# Reviewing an antibody interface with an Oenococcus DUF2187 protein

The site on this DUF2187 domain-containing protein from Oenococcus posed a mixed chemical problem: nonpolar side chains lay among acidic, basic and amide groups on its strands and loops. A binder had to cover the former without stripping the latter of water and leaving them unpaired.

Target sequence: MPLKPNELAEQNSRFRVGDVLLAEPYGGLQHPITGQVERIYEHSLLIEITDNQKDDQITVTEMNHRAVVPMDSVEIIKRGPKPKKTETDDDA

Starting antibody Fv: VH: QVQLQESGPGLVKPSETLSLTCTVSGGSFDNYYWSWVRQPPGKGLEWIGYIDFSEQTNYNPSLKSRLTISVDMSKSQFSLTLSSATAADTAVYYCARGDPRVSRGTPAYWGQGTLVTVSS VL: DIVMTQSPLSLPVTPGEPASISCRSSQSLVSGKNLIRLAWYLQKPGQSPQLLIYLASSRASGVPDRFSGSGSGTDFTLKISRVEAEDVGVYYCMQNLQESPTFGQGTRLEIK

Binder residues carry HC (heavy chain) or LC (light chain), and unprefixed residues belong to the target. Numbering is sequential along each chain, not by an antibody scheme. All structures and binding effects came from computation, not measurement. Each mutant was built from and compared with the incumbent, the best design up to that point.

## Mutant 1

HC R101G, LC L35F and LC S57G altered three loops of the starting design, which had no reliable pose to supply contacts. The set was flagged as probably tighter in the prediction and became the incumbent. LC F35 packed against target L22, A23, E24, P32 and V74, LC G57 made a backbone hydrogen bond to H31, and HC G101 grazed L22 and I77. Burial of the aromatic ring plausibly helped, although no substitution was isolated.

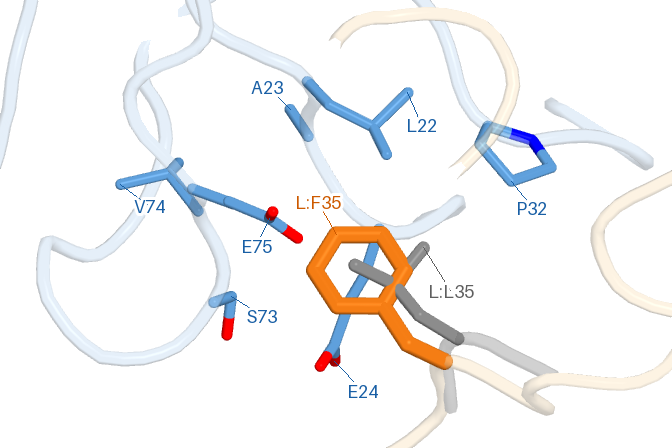
LC L35F is shown with the old side chain gray, the new one orange, and target residues including L22, P32 and V74 blue. Dashes in these pictures mark polar contacts in a single prediction; some don't hold up in repeat predictions, and the text doesn't count them.

## Mutant 2

HC R104N replaced an arginine salt-bridged to target E75, and LC F35L removed the ring lying against L22 and P32. With both made, the binder was predicted to bind far worse, and the incumbent stayed. No dependable pose remained. The lost charge, the smaller packing surface or both could have been responsible.

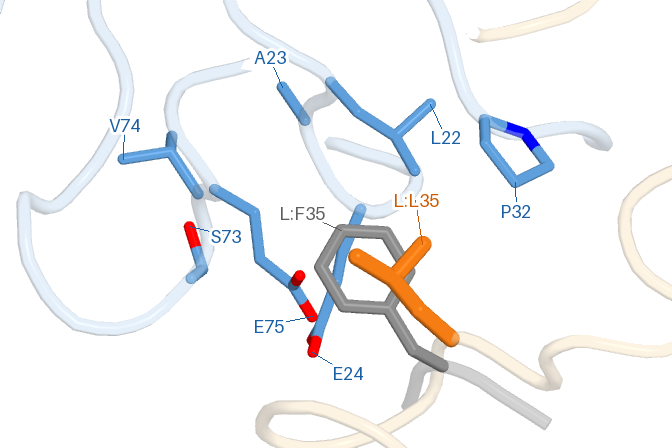
LC F35L is shown beside target L22, A23, E24 and P32.

## Mutant 3

LC F35Y added a hydroxyl to that same ring, LC Y54S shortened a framework residue grazing target Q53, and LC L55I rebranched a side chain resting on L22 and P32. The model indicated a greatly weakened interface, and the set was dropped. The binder could not be placed reliably. Burying an unpaired hydroxyl was one possible cost among several.

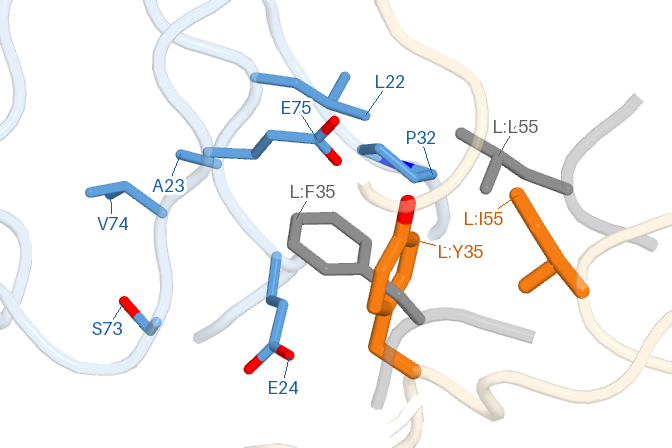
LC F35Y and LC L55I are shown with target L22, E24 and P32.

## Mutant 4

HC R104A removed the salt bridge to target E75, while LC S58L replaced a serine lying against Q53. With this pair, predicted affinity increased, and both were carried forward.

The pose shifted. HC A104 settled against L22, and LC L58 covered H31, P32 and Q53. HC P100 gained packing with V20 and K78, and HC F53 with K78. Meanwhile LC K33 and LC N34 lost backbone hydrogen bonds to E24, and LC K33 lost its salt bridge to D72. Broader packing apparently outweighed these polar losses.

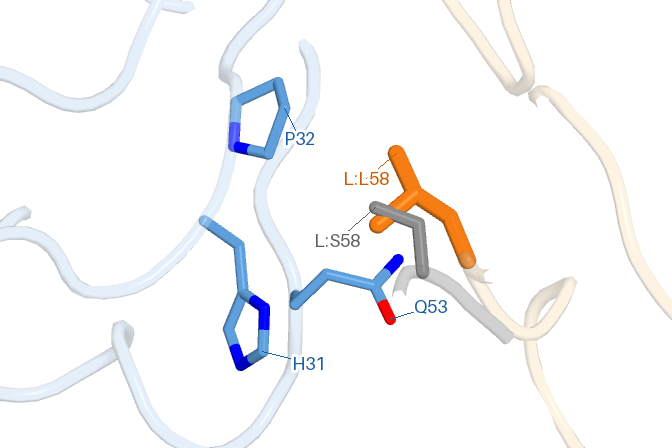
LC S58L is shown with target H31, P32 and Q53.

## Mutant 5

HC F53Y modified the ring against target K78, and LC F35N replaced the ring now spanning L22, A23, E24, P32 and E75. Under these substitutions, computed affinity fell sharply, and neither was kept. No credible pose emerged. A small polar amide seemed a poor replacement for a broad nonpolar face, though the heavy-chain change may have contributed.

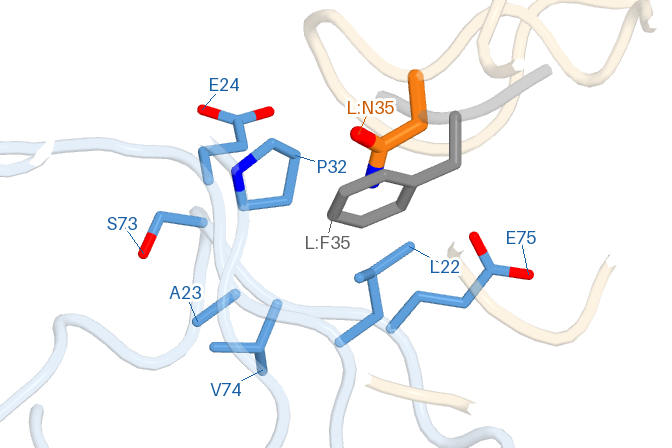
LC F35N is shown with target L22, P32 and E75.

## Mutant 6

HC Y33H, HC A104Y and LC R59L changed residues that respectively brushed target I77 and K78, rested on L22, and made a backbone hydrogen bond to Q53. With these in place, the binder was expected to bind far worse, so the incumbent stood. The pose became uncertain, leaving crowding by HC Y104 as only one possible explanation.

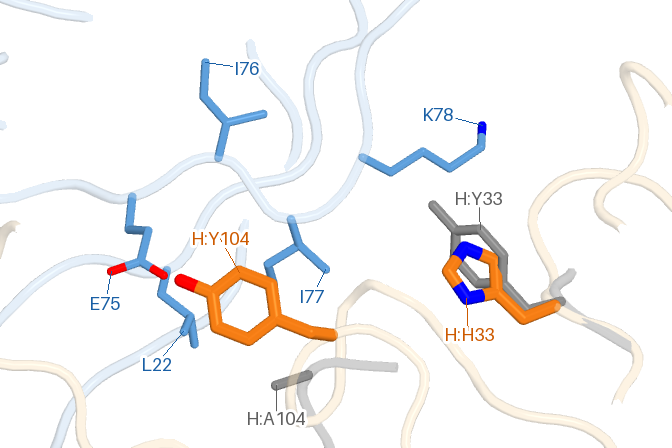
HC A104Y and HC Y33H are laid onto the earlier pose beside target L22, I77 and K78.

## Mutant 7

HC S103V changed a serine whose backbone hydrogen-bonded to target D51, and LC Y54I removed a tyrosine now hydrogen-bonded to D51 and Q53. The prediction flagged the pair as probably much looser, and it was discarded. No trustworthy pose survived. Two branched hydrocarbons may have left the D51 carboxylate short of polar partners.

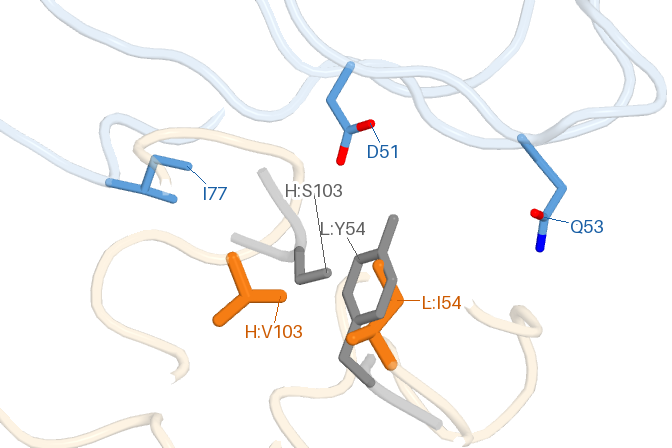
LC Y54I and HC S103V are shown with target D51, Q53 and I77.

## Mutant 8

HC S103R alone replaced the serine whose backbone bonded to target D51. Once it was made, predicted binding was far worse, and serine stayed. The model found no reliable pose despite the complementary charge. This CDR-H3 position probably needed a compact side chain to keep its backbone near D51.

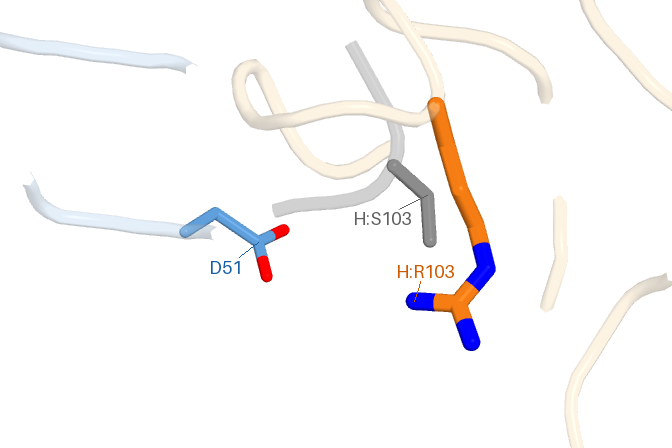
HC S103R is shown with target D51.

## Mutant 9

LC L58I swapped the leucine against target H31, P32 and Q53 for its isomer. According to the model, this severely weakened the interface, so leucine was retained. The binder lost its defined placement. Since size and hydrophobicity hardly changed, branching next to the backbone probably disturbed the fit or the shape of CDR-L2.

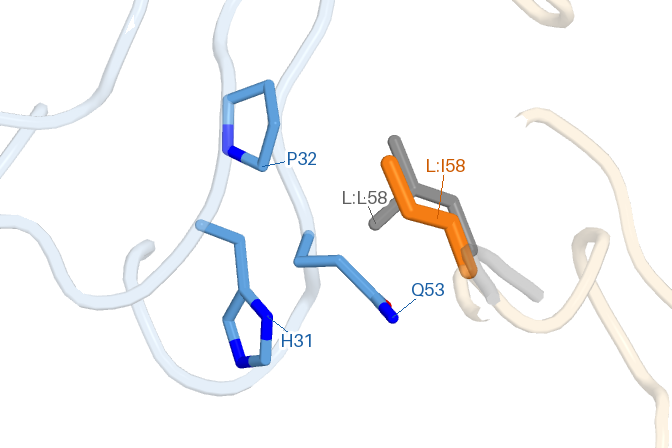
LC L58I is shown with target H31, P32 and Q53.

## Mutant 10

LC Y54F removed only the hydroxyl from the tyrosine hydrogen-bonded to target D51 and Q53. In its absence, predicted affinity decreased greatly, and tyrosine was kept. LC F54 merely skimmed both residues, and HC S103 lost its backbone bond to D51, although LC K33 gained packing with E24. The hydroxyl appeared to support a polar network involving both antibody chains.

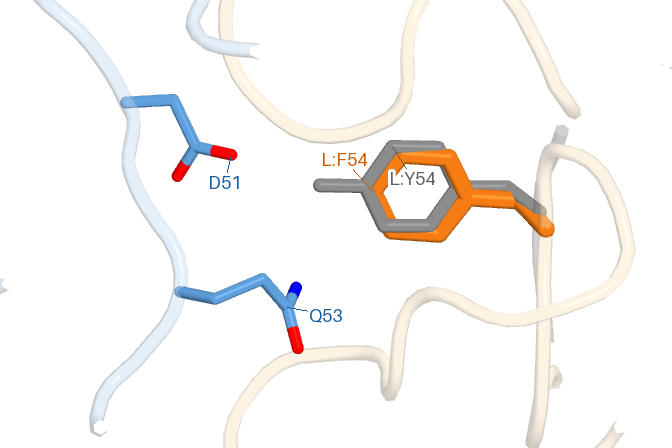
LC Y54F is shown with target D51 and Q53.

## Mutant 11

HC A104P replaced the alanine on target L22, and LC R59Q changed the residue whose backbone bonded to Q53. Under the pair, modelled affinity dropped steeply, and the incumbent held. No convincing pose remained. Proline restricts the backbone and lacks an amide hydrogen, so it may have distorted CDR-H3, but this mutant could not separate the two changes.

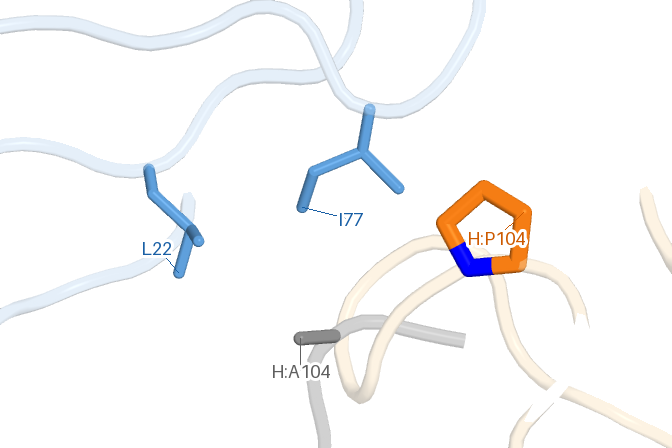
HC A104P is laid onto the earlier pose beside target L22 and I77.

## Mutant 12

HC V102K replaced a valine grazing target T50 and D51, and LC R59Q again changed the backbone partner of Q53. With both in place, the binder was predicted to bind better and became the incumbent.

HC K102 still made only light contact, and LC Q59 preserved the backbone bond, so local contacts explained little. Elsewhere, LC K33 gained a hydrogen bond to the D72 backbone and LC D65 a salt bridge with K54. The tolerance of glutamine here pointed toward proline as the problem in mutant 11.

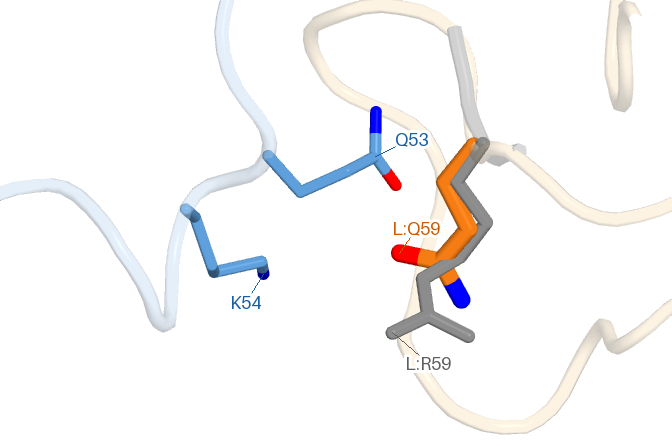
LC R59Q is shown near target Q53 and K54, with the old binder laid onto the new pose.

## Mutant 13

HC N31T replaced a CDR-H1 asparagine that hydrogen-bonded to and packed against target K78. It was flagged as probably indistinguishable in predicted binding, so the incumbent remained. HC T31 scarcely reached K78. The lost bond may have been worth little because water could replace it.

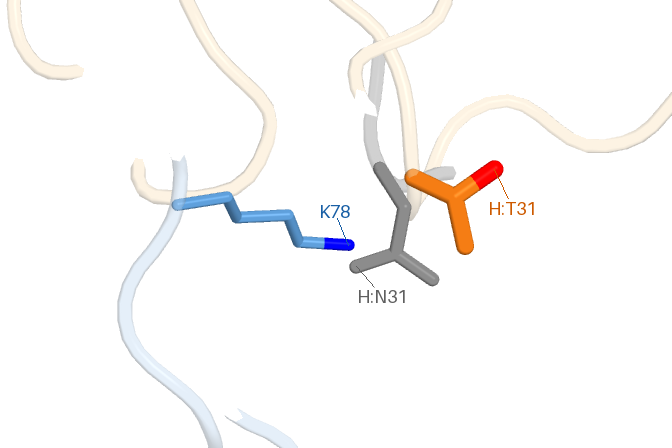
HC N31T is shown with target K78.

## Mutant 14

LC G32L enlarged a glycine whose backbone bonded to target E75, and LC L58S shortened the leucine on P32 and Q53. When both were made, computed binding was much worse, and they were rejected. LC L32 had no persistent contact, and LC S58 kept only Q53. LC K33 traded its D72 bond for packing on V74 and E75, while HC F53 left K78. Uncovering P32 and rearranging CDR-L1 were both plausible costs.

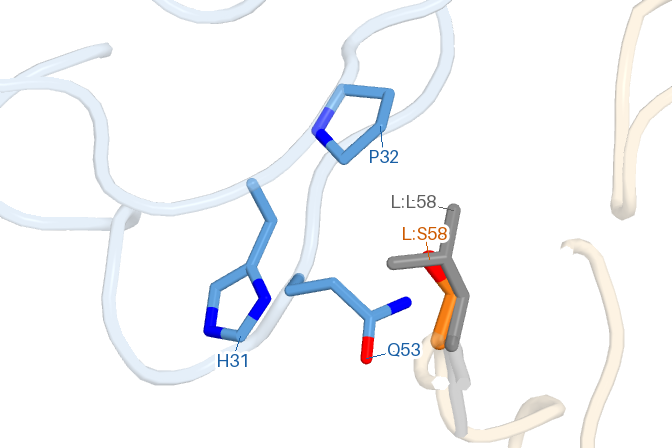
LC L58S is shown with target H31, P32 and Q53.

## Mutant 15

LC R37Y replaced a CDR-L1 arginine salt-bridged to target E75. The model reported a stronger interface, making this the incumbent. LC Y37 packed against L22 and E75 and hydrogen-bonded to E75, although HC F53 lost its packing on K78. Tyrosine seemed to suit this boundary, covering a nonpolar neighbor while still partnering the acid.

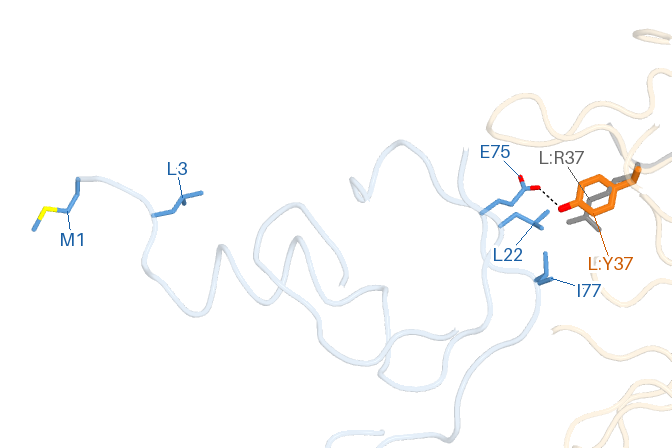
LC R37Y is shown with target L22, E75 and I77.

## Mutant 16

HC P100E replaced the proline against target V20 and K78, and LC Y37R reverted the tyrosine on L22 and E75. In this case predicted affinity decreased sharply, and neither change was adopted. HC E100 packed and salt-bridged with K78 but left V20. LC R37 only brushed L22, E75 and I77, and HC Y33 lost a hydrogen bond to the I77 backbone. The new charge pair apparently could not repay the combined losses.

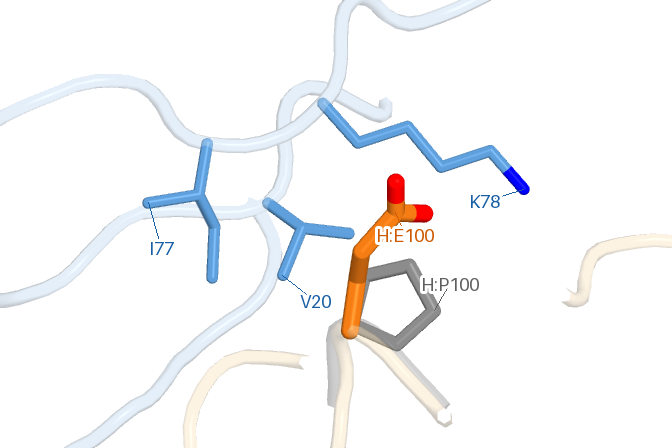
HC P100E is shown with target V20, I77 and K78.

## Mutant 17

HC G101K added a side chain where glycine made a backbone hydrogen bond to target T50. Under this substitution, modelled affinity rose, and lysine was carried forward. HC K101 kept that bond, packed against V20 and T50, and hydrogen-bonded to Q36, while LC K33 gained packing on E75. Lysine probably served twice, with its methylenes covering surface and its amine reaching a polar partner.

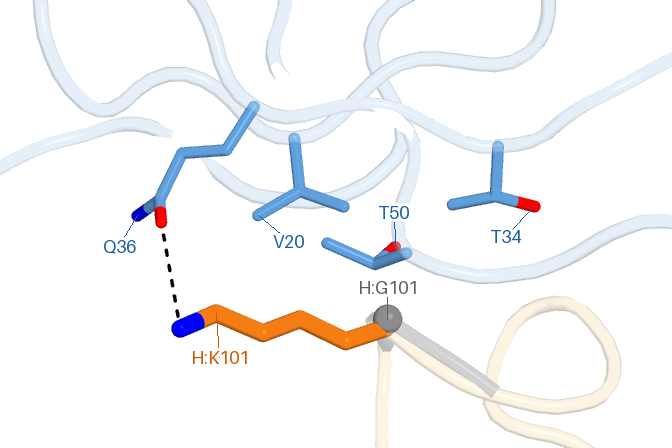
HC G101K is shown with target V20, T34, Q36 and T50.

## Mutant 18

LC L58W enlarged the leucine on target P32 and Q53. With tryptophan in place, the binder was expected to bind worse, and leucine stayed. LC W58 spread across P32, I33, D51, N52 and Q53. However, HC K102 lost packing on D51, and the backbone bonds from HC S103 to D51 and LC Q59 to Q53 disappeared. The bulky ring probably displaced its neighbors.

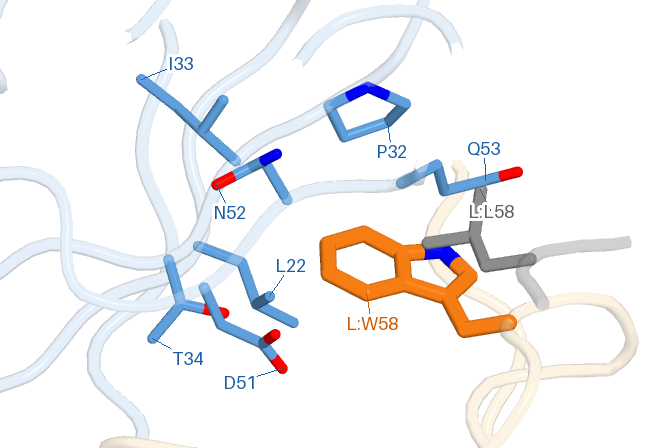
LC L58W is shown with target P32, I33, D51, N52 and Q53.

## The resulting design and the target's preferences

Mutant 17 was the best overall, with a confidently modelled interface and far better predicted binding than the start. It carried HC R101K, HC V102K, HC R104A, LC L35F, LC R37Y, LC S57G, LC S58L and LC R59Q.

Final sequence: VH: QVQLQESGPGLVKPSETLSLTCTVSGGSFDNYYWSWVRQPPGKGLEWIGYIDFSEQTNYNPSLKSRLTISVDMSKSQFSLTLSSATAADTAVYYCARGDPKKSAGTPAYWGQGTLVTVSS VL: DIVMTQSPLSLPVTPGEPASISCRSSQSLVSGKNFIYLAWYLQKPGQSPQLLIYLAGLQASGVPDRFSGSGSGTDFTLKISRVEAEDVGVYYCMQNLQESPTFGQGTRLEIK

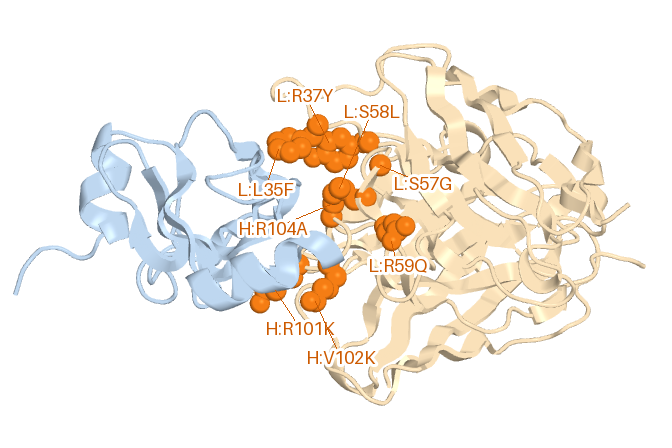
The final complex is shown with the target pale blue, the binder pale orange, and side chains differing from the start as orange spheres.

The predictions favored well-fitted nonpolar cover over target L22 and P32, supplied by aromatic LC F35 and the leucines LC L55 and LC L58. Every replacement of LC F35 fared badly, though always alongside other substitutions. Where nonpolar and polar surface met, they favored side chains that could both pack and hydrogen-bond: LC Y37 at L22 and E75, and HC K101 at V20 and Q36. HC P100 added cover over V20 and K78.

Along target T50 to Q53, the predictions favored the hydroxyl of LC Y54, a compact HC S103, and intact backbone bonds from CDR-H3 and LC Q59. They argued against isoleucine or tryptophan in place of LC L58, arginine in place of HC S103 and, less certainly, tyrosine or proline in place of HC A104. Overall, they favored preserving close packing and this polar network over adding a salt bridge or a larger contact surface at their expense.